# Tuning a nanobody against ribosomal protein S10

The target is ribosomal protein S10 from Vacuolariaceae, or possibly one domain of it: MTNKKIYKIRVRIQSFSTEIVNQCCQKIILAVAQKNAIVKGPIPMPTKKKIYCVLRSPHVNKDSREHFEIRIHNKILDLYTVSNNPFLNLQMPTGAVFDIQHMN

The starting binder is a nanobody (VHH): DVQLVESGGGLVQPGGSLRLSCAASGDISSFDTTGWYRQAPGKQRELVATISSDGSPFYADSVKGRFTISRDNAKNTVYLQMNSLRPEDTAVYYCNALIIVSDTELDDYWGQGTLVTVSS

The predicted pose of the binder on its target:
């Protein structure tokens, strides 16, 4: 038995692609579990949908406006790890945004 | 103190199967994570699989699809079913348990290990 000092870290992963979110989760979980960490999650979050109205051309009238939808996928991981920066040297795919909160 | 005892290791031919067992002296439902690690000669110990307290498994990429981790709370035992074994799976397999003690501390328990040899 070994008692270890740990950090509690919450990571929010956001992307337009569910595949990228899942790849990021897998890479993070593998990296921290290799060093004997506890991972809680991923906690699926509701997909954010934003609808935007734009003109196709600056010279068309308002009746030719287009609407498009942006979908933002979210997942949360809670990490209990001995590393203060478990993401150092971790190569992540492009197209994801990370929000990292130290909770202790 | 918690004690972990691995069993089920042995010699097996490539393509064969083995089932490892990790018997715990304490209630395994109280562990936040249990799992299996392995160490081949001359290499660093590496993750094989974990199972969290809610029963969610996680696997290293090298074993995904071939190995299955499970637990039986009534028997206080965690299992690793290893199928389609390859020579590169040869290692000493260790059982591990982690318990969150506080927001800043965890306890880390290891078994003595069981040898798995995959050779023709």
């Amino acid at each position: 038995m070994t008692n270890k000092k740990i950090y509690k870290i919450r990571v929010r992963i956001q992307s337009f692609s569910t595949e990228i979110v899942n790849q990021c989760c897998q890479k993070i979980i593998l990296a921290v579990a290799q060093k004997n960490a506890i991972v809680k999650g991923p906690i699926p979050m509701p997909t954010k949908k934003k609808i935007y109205c734009v003109l196709r051309s600056p010279h068309v009238n308002k009746d030719s406006r287009e609407h498009f939808e942006i979908r933002i996928h979210n997942k949360i991981l809670d990490l209990y790890t001995v590393s203060n920066n478990p993401f150092l040297n971790l190569q992540m795919p492009t197209g994801a945004v990370f929000d990292i909160q130290h909770m202790n | 103190d918690v004690q972990l005892v691995e069993s089920g290791g042995g010699l097996v031919q490539p393509g064969g199967s083995l089932r490892l067992s990790c018997a715990a002296s304490g209630d395994i439902s109280s562990f936040d994570t249990t799992g299996w690690y392995r160490q081949a000669p001359g290499k660093q110990r590496e993750l094989v699989a974990t199972i969290s307290s809610d029963g969610s498994p996680f696997y290293a990429d090298s074993v995904k699809g071939r190995f299955t981790i499970s637990r039986d709370n009534a028997k206080n035992t965690v299992y690793l079913q290893m199928n389609s074994l390859r020579p590169e799976d040869t290692a000493v397999y260790y059982c591990n348990a982690l318990i969150i003690v506080s927001d800043t501390e965890l306890d880390d328990y290891w078994g003595q290990g069981t040898l798995v040899t995959v050779s023709s």

The site has three parts. The binder's CDR3 loop runs along the target's N-terminal strand, pairing backbones with T2, K4 and I6. CDR3, CDR1 and framework residues cover a central target patch of N36, A37, I38, K40 and Y80. CDR2 and the framework meet the target helix spanning Q26 to Q34. Residues are numbered sequentially along each chain, without an antibody scheme.

All structures here are computer models, and all effects on binding are predicted from them rather than measured.

## Round 1: L106F

Problem: What does phenylalanine do in place of leucine at CDR3 position 106?

Solution: With L106F, computed binding goes down. Both residues form a backbone hydrogen bond with target K4 and lie against K4 and I6, and the ring also reaches V82. However, binder D107 loses its hydrogen bond to target N3, and binder D108 its packing against target T2, so the ring may displace the loop.

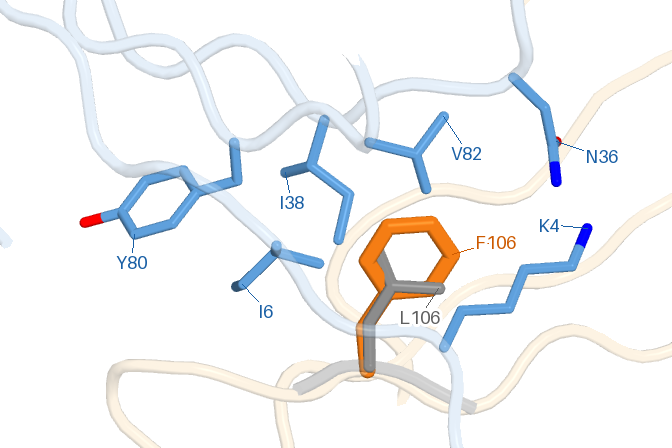
L106F near target K4, I6, I38 and V82, with the old side chain gray, the new one orange and target residues blue. Here and below, any dashes link polar atoms that lie close in one sampled model; only those that persist from model to model count as bonds in the text.

## Round 2: L106G

Problem: How does the same position respond to glycine?

Solution: L106G brings a large predicted loss. Leucine rests against target K4 and I6, whereas the variant cannot be placed reliably on the target. Removing the side chain probably sacrifices hydrophobic packing and loosens the paired backbone.

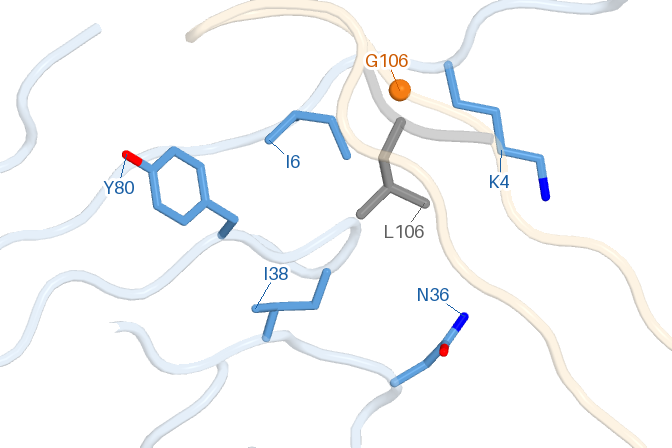
L106G with target K4, I6, I38 and Y80.

## Round 3: D108R

Problem: What follows from reversing the charge at CDR3 position 108?

Solution: Computed binding goes down sharply with D108R. The aspartate pairs backbones with target T2 and forms a salt bridge with target K4. The arginine variant has no dependable pose, plausibly because a positive charge now faces that lysine.

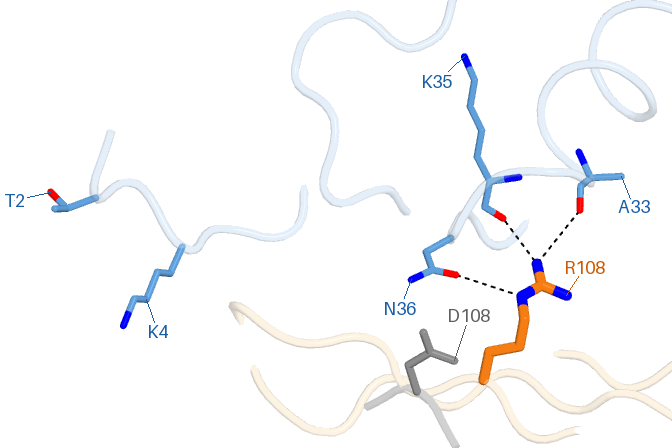
D108R alongside target T2, K4, K35 and N36.

## Round 4: Y109I

Problem: How does isoleucine compare with tyrosine at the end of CDR3?

Solution: The modelled interface deteriorates with Y109I. Tyrosine leans on target M1, while isoleucine finds no lasting partner. Binder L106 also loses its packing with target K4, and binder D107 its hydrogen bond to target N3. Target N36 trades a hydrogen bond with binder Y37 for one with D108. The ring may help steady the target's N-terminus.

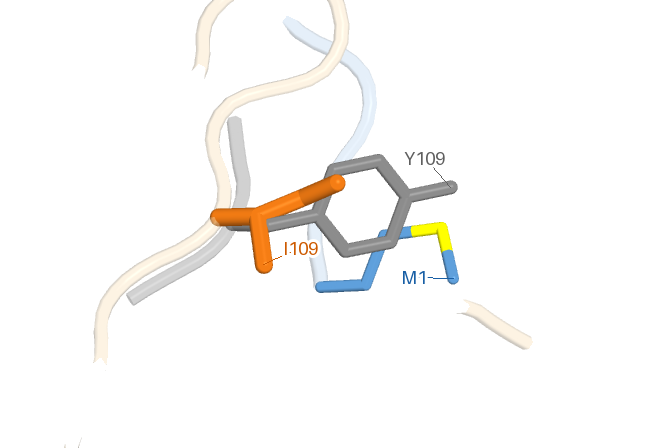
Y109I beside target M1.

## Round 5: F58V/I100W

Problem: What happens when CDR2 position 58 shrinks and CDR3 position 100 grows?

Solution: F58V/I100W gives a predicted loss. Valine keeps target I29 and L30 but gives up Q26, while tryptophan adds target I6 to I38 and Y80. Binder V101 now meets target N3, but binder R45, D61 and D103 lose hydrogen bonds to target Q34, Q26 and N104, respectively. Neither change can be blamed separately.

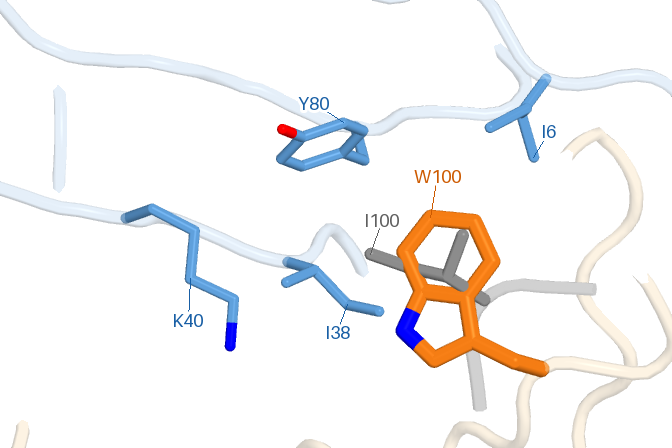
I100W among target I6, I38, K40 and Y80.

## Round 6: F58Y

Problem: Does adding a hydroxyl to the ring at binder position 58 matter?

Solution: F58Y leaves computed binding about the same, so the starting design stays. Phenylalanine covers target Q26, I29 and L30, and tyrosine only I29. Binder R45 and D61 also lose their hydrogen bonds to the helix, suggesting that this edge tolerates some rearrangement.

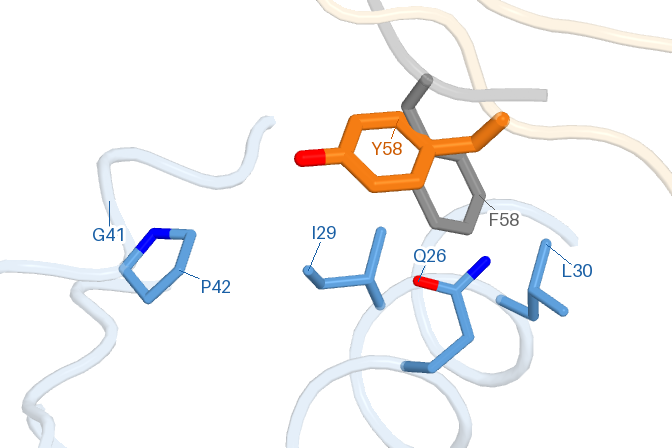
F58Y facing target Q26, I29 and L30.

## Round 7: L106M

Problem: How does methionine fare at CDR3 position 106?

Solution: Computed binding goes up, and the L106M variant becomes the best design so far. Methionine keeps leucine's backbone bond to target K4 and its packing against K4 and I6, and also reaches target I38. Its flexible, unbranched chain seems to link the N-terminal strand with the central patch without disturbing neighbouring contacts.

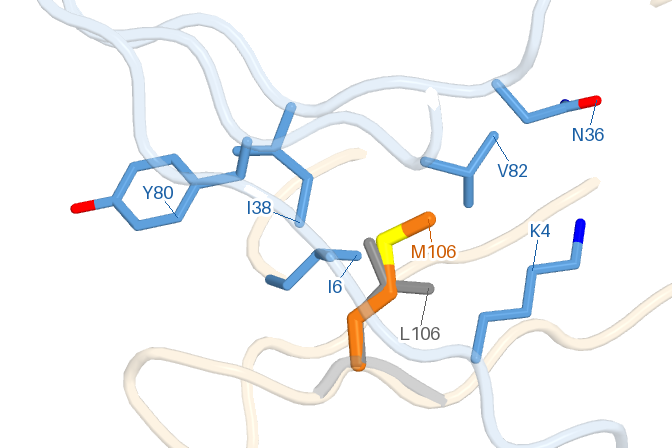
L106M amid target K4, I6, I38 and Y80.

## Round 8: S52Y

Problem: With M106 carried forward, what does tyrosine do at CDR2 position 52?

Solution: The modelled interface deteriorates greatly with S52Y. Serine has no regular partner, and tyrosine only grazes target I38 and V39. Binder D103 gains a salt bridge to target K8 and binder T104 meets target N104, but binder M106 loses its packing with target K4. These shifts do not explain so large a drop.

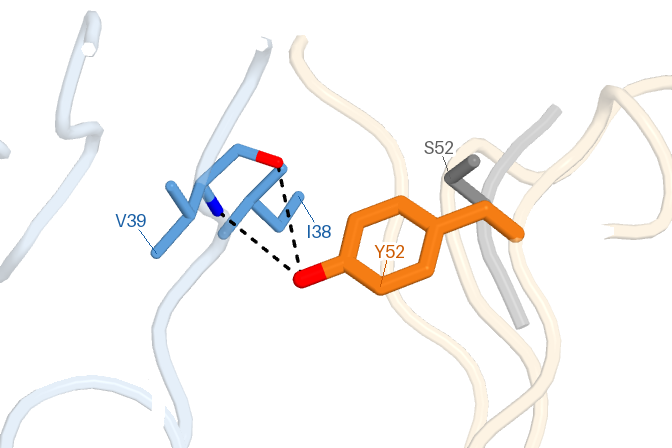
S52Y next to target I38 and V39.

## Round 9: F58Y

Problem: How does tyrosine at binder position 58 behave alongside M106?

Solution: F58Y produces no clear predicted gain or loss and is not kept. The ring again holds target I29 while releasing Q26 and L30, this time with no shifts elsewhere. Either aromatic residue appears adequate against the helix.

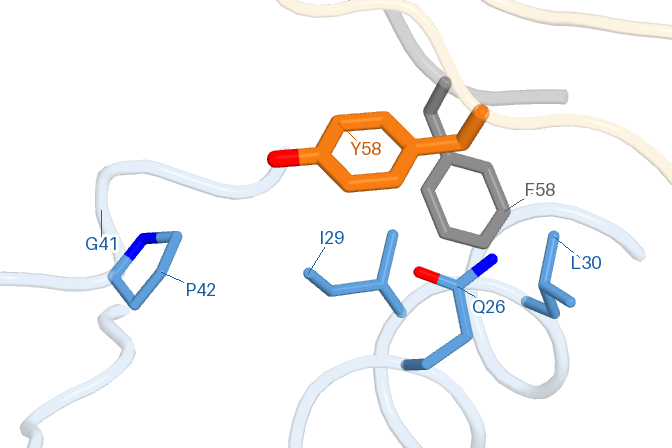
F58Y with target Q26, I29, L30 and P42.

## Round 10: L98W

Problem: What is the effect of tryptophan at CDR3 position 98?

Solution: L98W sends computed binding far down. Leucine nestles against target N36, A37 and I38 in the middle of the site. No trustworthy pose emerges with tryptophan, whose double ring is probably too large for this space.

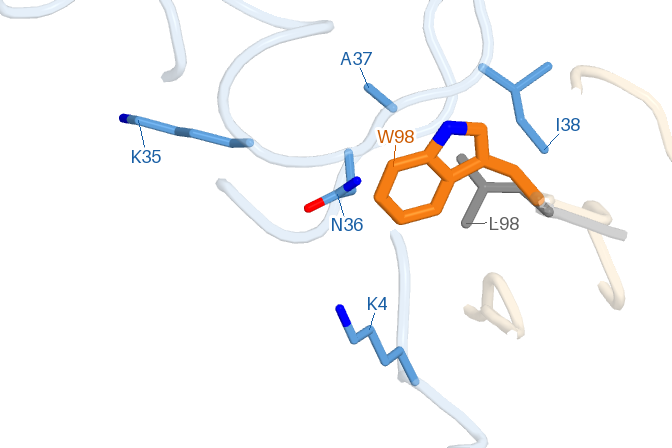
L98W laid onto the earlier design's pose, near target N36, A37 and I38.

## Round 11: I100K

Problem: What does a positive charge do at CDR3 position 100?

Solution: Computed binding holds roughly level with I100K, which is not adopted. Lysine retains isoleucine's contact with target Y80 but loses I38, while binder D103 gains a salt bridge to target K8. Lysine's hydrocarbon stem may partly substitute for isoleucine, with the bridge making up the difference.

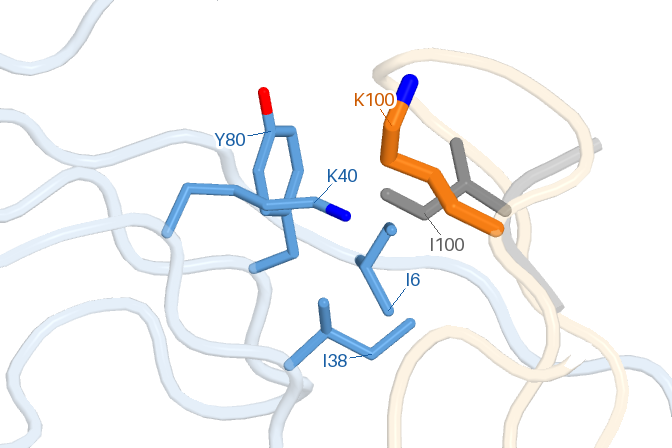
I100K near target I6, I38, K40 and Y80.

## Round 12: T33Y/D107S

Problem: How does tyrosine at CDR1 position 33 combine with serine at CDR3 position 107?

Solution: The predicted loss from T33Y/D107S is large. Beforehand, binder T33 brushes target I38, and binder D107 touches target M1 and hydrogen bonds to N3. Afterwards, the binder's placement is uncertain. Crowding near I38 or a weaker hold on the N-terminus could be responsible, but the two cannot be separated.

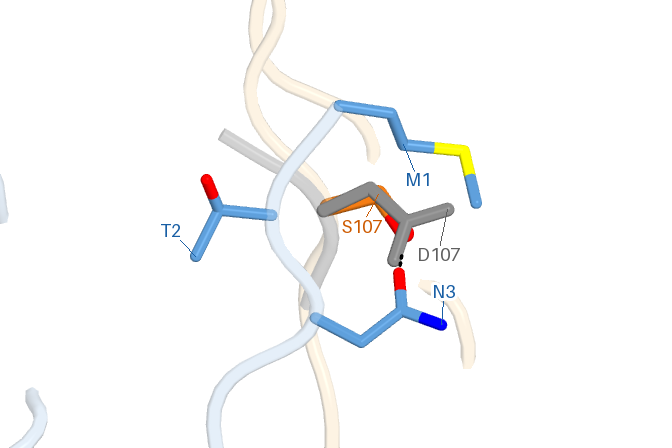
D107S beside target M1, T2 and N3.

## Round 13: M106W

Problem: What happens when tryptophan replaces the binder's methionine at 106?

Solution: M106W makes the modelled interface deteriorate severely. Methionine fits among target K4, I6 and I38, but the tryptophan variant settles into no convincing pose. As with phenylalanine, a rigid ring seems a poor match for this space.

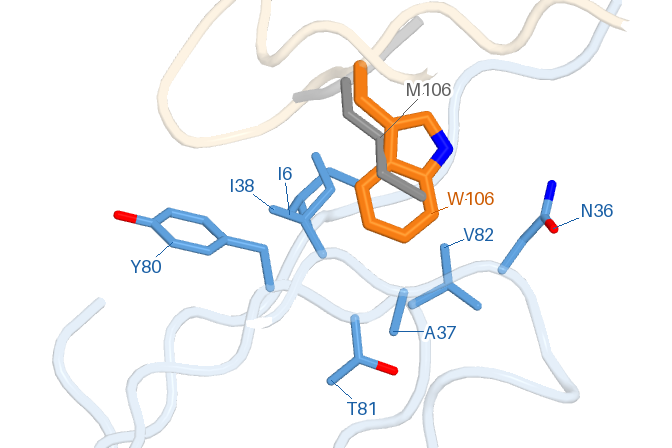
M106W with target I6, I38, Y80 and V82.

## Round 14: E105D/D108R

Problem: What comes of shortening the acid at CDR3 position 105 while placing arginine at 108?

Solution: Computed binding goes down steeply with E105D/D108R. Binder E105 normally lies against target N3, and binder D108 bridges to target K4, but the variant's contacts cannot be assigned reliably. D108R causes a large predicted loss alone in round 3 and may suffice here, leaving the effect of E105D unknown.

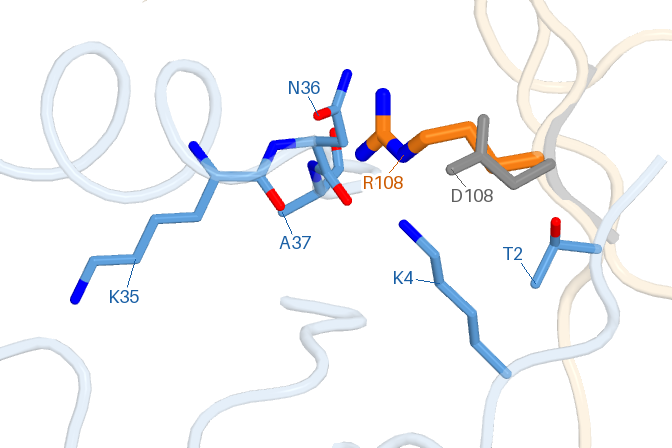
D108R overlaid on the earlier design's pose, near target T2, K4 and N36.

## Round 15: F58Y/I100L

Problem: How do tyrosine at CDR2 position 58 and leucine at CDR3 position 100 fare together?

Solution: The modelled interface improves, and F58Y/I100L joins L106M in the best design so far. Tyrosine keeps target Q26 and I29 but drops L30, while leucine keeps isoleucine's partners, target I38 and Y80. Farther along the loop, binder D103 gains packing and a salt bridge with target K8, and binder T104 settles against target N104.

Leucine's different branching may seat the loop better. Since F58Y alone is neutral, the gain probably needs I100L, though whether leucine would suffice alone is untested.

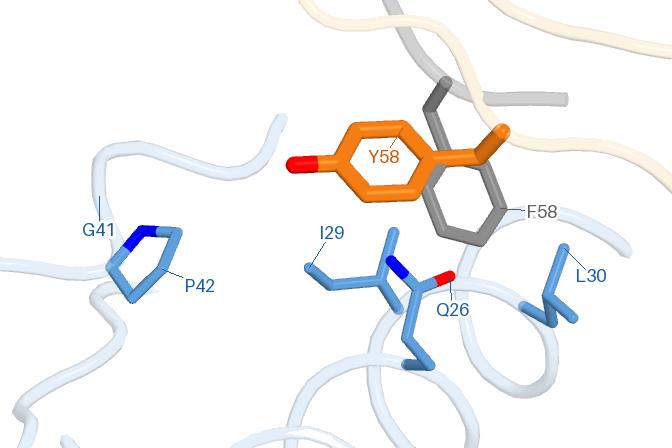
F58Y shown with target Q26, I29 and L30.

## Round 16: S56N/I99R

Problem: What do asparagine at CDR2 position 56 and arginine at CDR3 position 99 do?

Solution: S56N/I99R leaves the modelled interface about as good as before and is set aside. Neither residue at 56 engages the target consistently, and arginine, like isoleucine, merely skims target I38. Both positions appear peripheral.

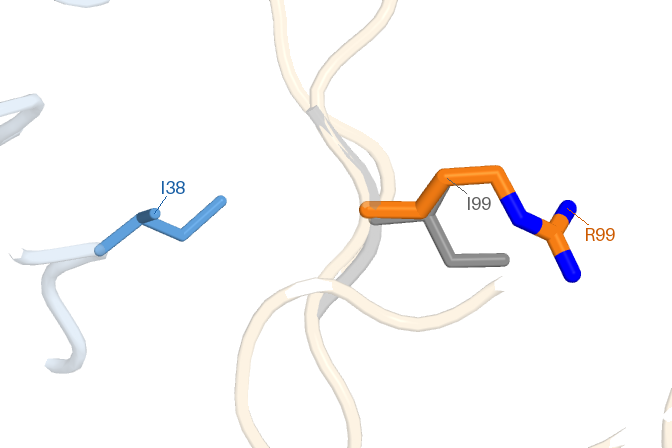
I99R beside target I38.

## Round 17: S52Y

Problem: How does tyrosine at binder position 52 behave with Y58 and L100 present?

Solution: S52Y results in a predicted loss. Serine lightly touches target V39, whereas tyrosine presses against I29 and V39. Meanwhile, binder framework residue W110 loses contact with target N36, so the added bulk may shift how the binder sits.

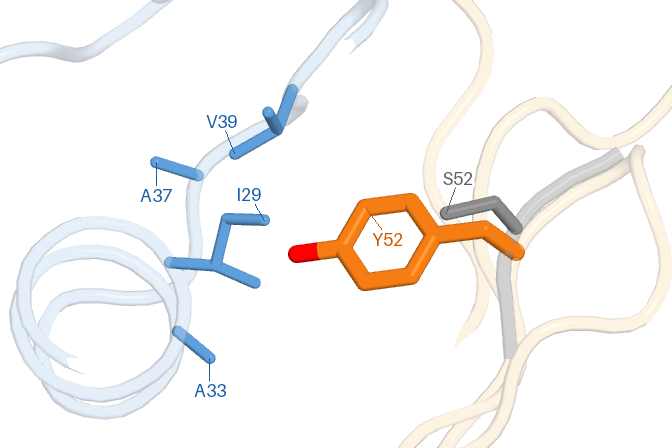
S52Y among target I29, A33, A37 and V39.

## Round 18: M106Y

Problem: What does tyrosine do at CDR3 position 106?

Solution: Computed binding goes down a long way with M106Y. Tyrosine preserves methionine's contacts with target K4 and I6 but exchanges I38 for K5 and V82. Binder L100 and E105 pick up target I6 and N3, respectively. Target N36 gains a hydrogen bond to binder D108 but loses those to binder Y37 and N96, along with Y37's packing. The ring apparently wins local contacts at the expense of the central patch.

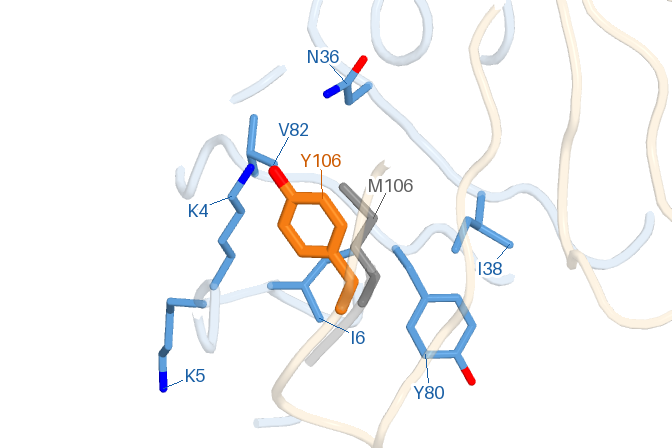
M106Y surrounded by target K4, K5, I6, N36, I38 and V82.

## Round 19: S56N

Problem: What does asparagine at CDR2 position 56 do by itself?

Solution: Computed binding is essentially unchanged by S56N, which is not retained. Neither serine nor asparagine makes a stable contact. A salt bridge appears between binder E105 and target K5, without evident benefit.

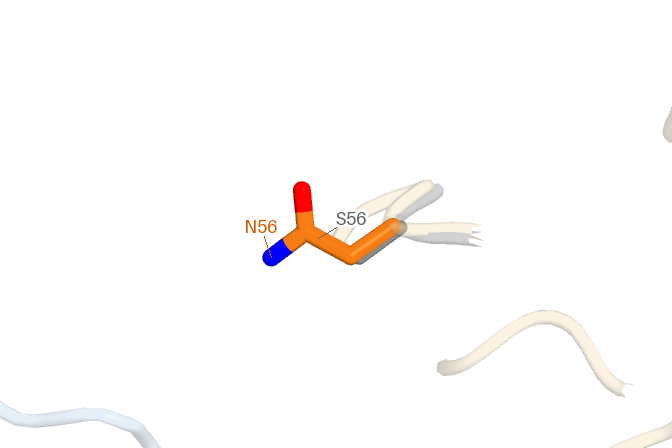
S56N, with no target residue close enough to be drawn.

## The design with F58Y/I100L/L106M

The best design overall carries the changes from rounds 7 and 15: DVQLVESGGGLVQPGGSLRLSCAASGDISSFDTTGWYRQAPGKQRELVATISSDGSPYYADSVKGRFTISRDNAKNTVYLQMNSLRPEDTAVYYCNALILVSDTEMDDYWGQGTLVTVSS

Its predicted gain over the starting design is large, and its interface is modelled with moderate confidence.

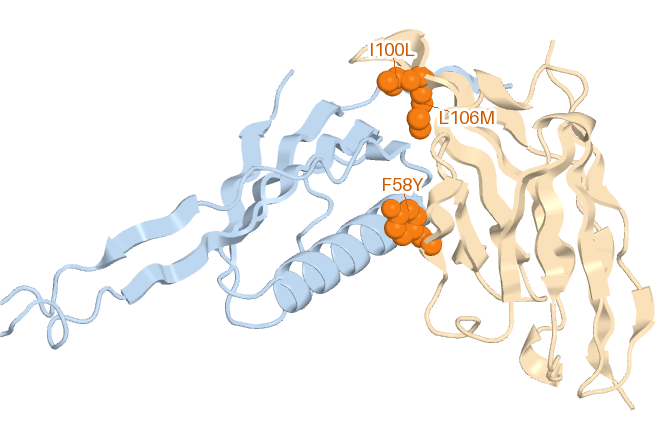
The final complex, with the target pale blue, the binder pale orange and the side chains changed by F58Y/I100L/L106M as orange spheres.

## What does this target want from a binder?

The predictions favor a CDR3 whose residues 104, 106 and 108 pair backbones with target I6, K4 and T2. Binder position 106 does best with a flexible hydrophobic chain, methionine, that also reaches target I38. Acidic binder residues D108, D103 and D32 complement target K4, K8 and K40, although only D108 is tested directly. At binder position 109, tyrosine is preferred to isoleucine against target M1.

At the centre, the models favor leucines at binder positions 98 and 100 around target I38, with binder Y37, N96 and W110 holding target N36. Against the helix, either phenylalanine or tyrosine serves at binder position 58.

In the binder, the predictions argue against glycine or aromatic rings at 106, tryptophan at 98, tyrosine at 52 and arginine at 108. Bulky side chains can add local contacts while others are lost elsewhere, so the predicted advantage lies with modest changes of shape that preserve the rest of the interface.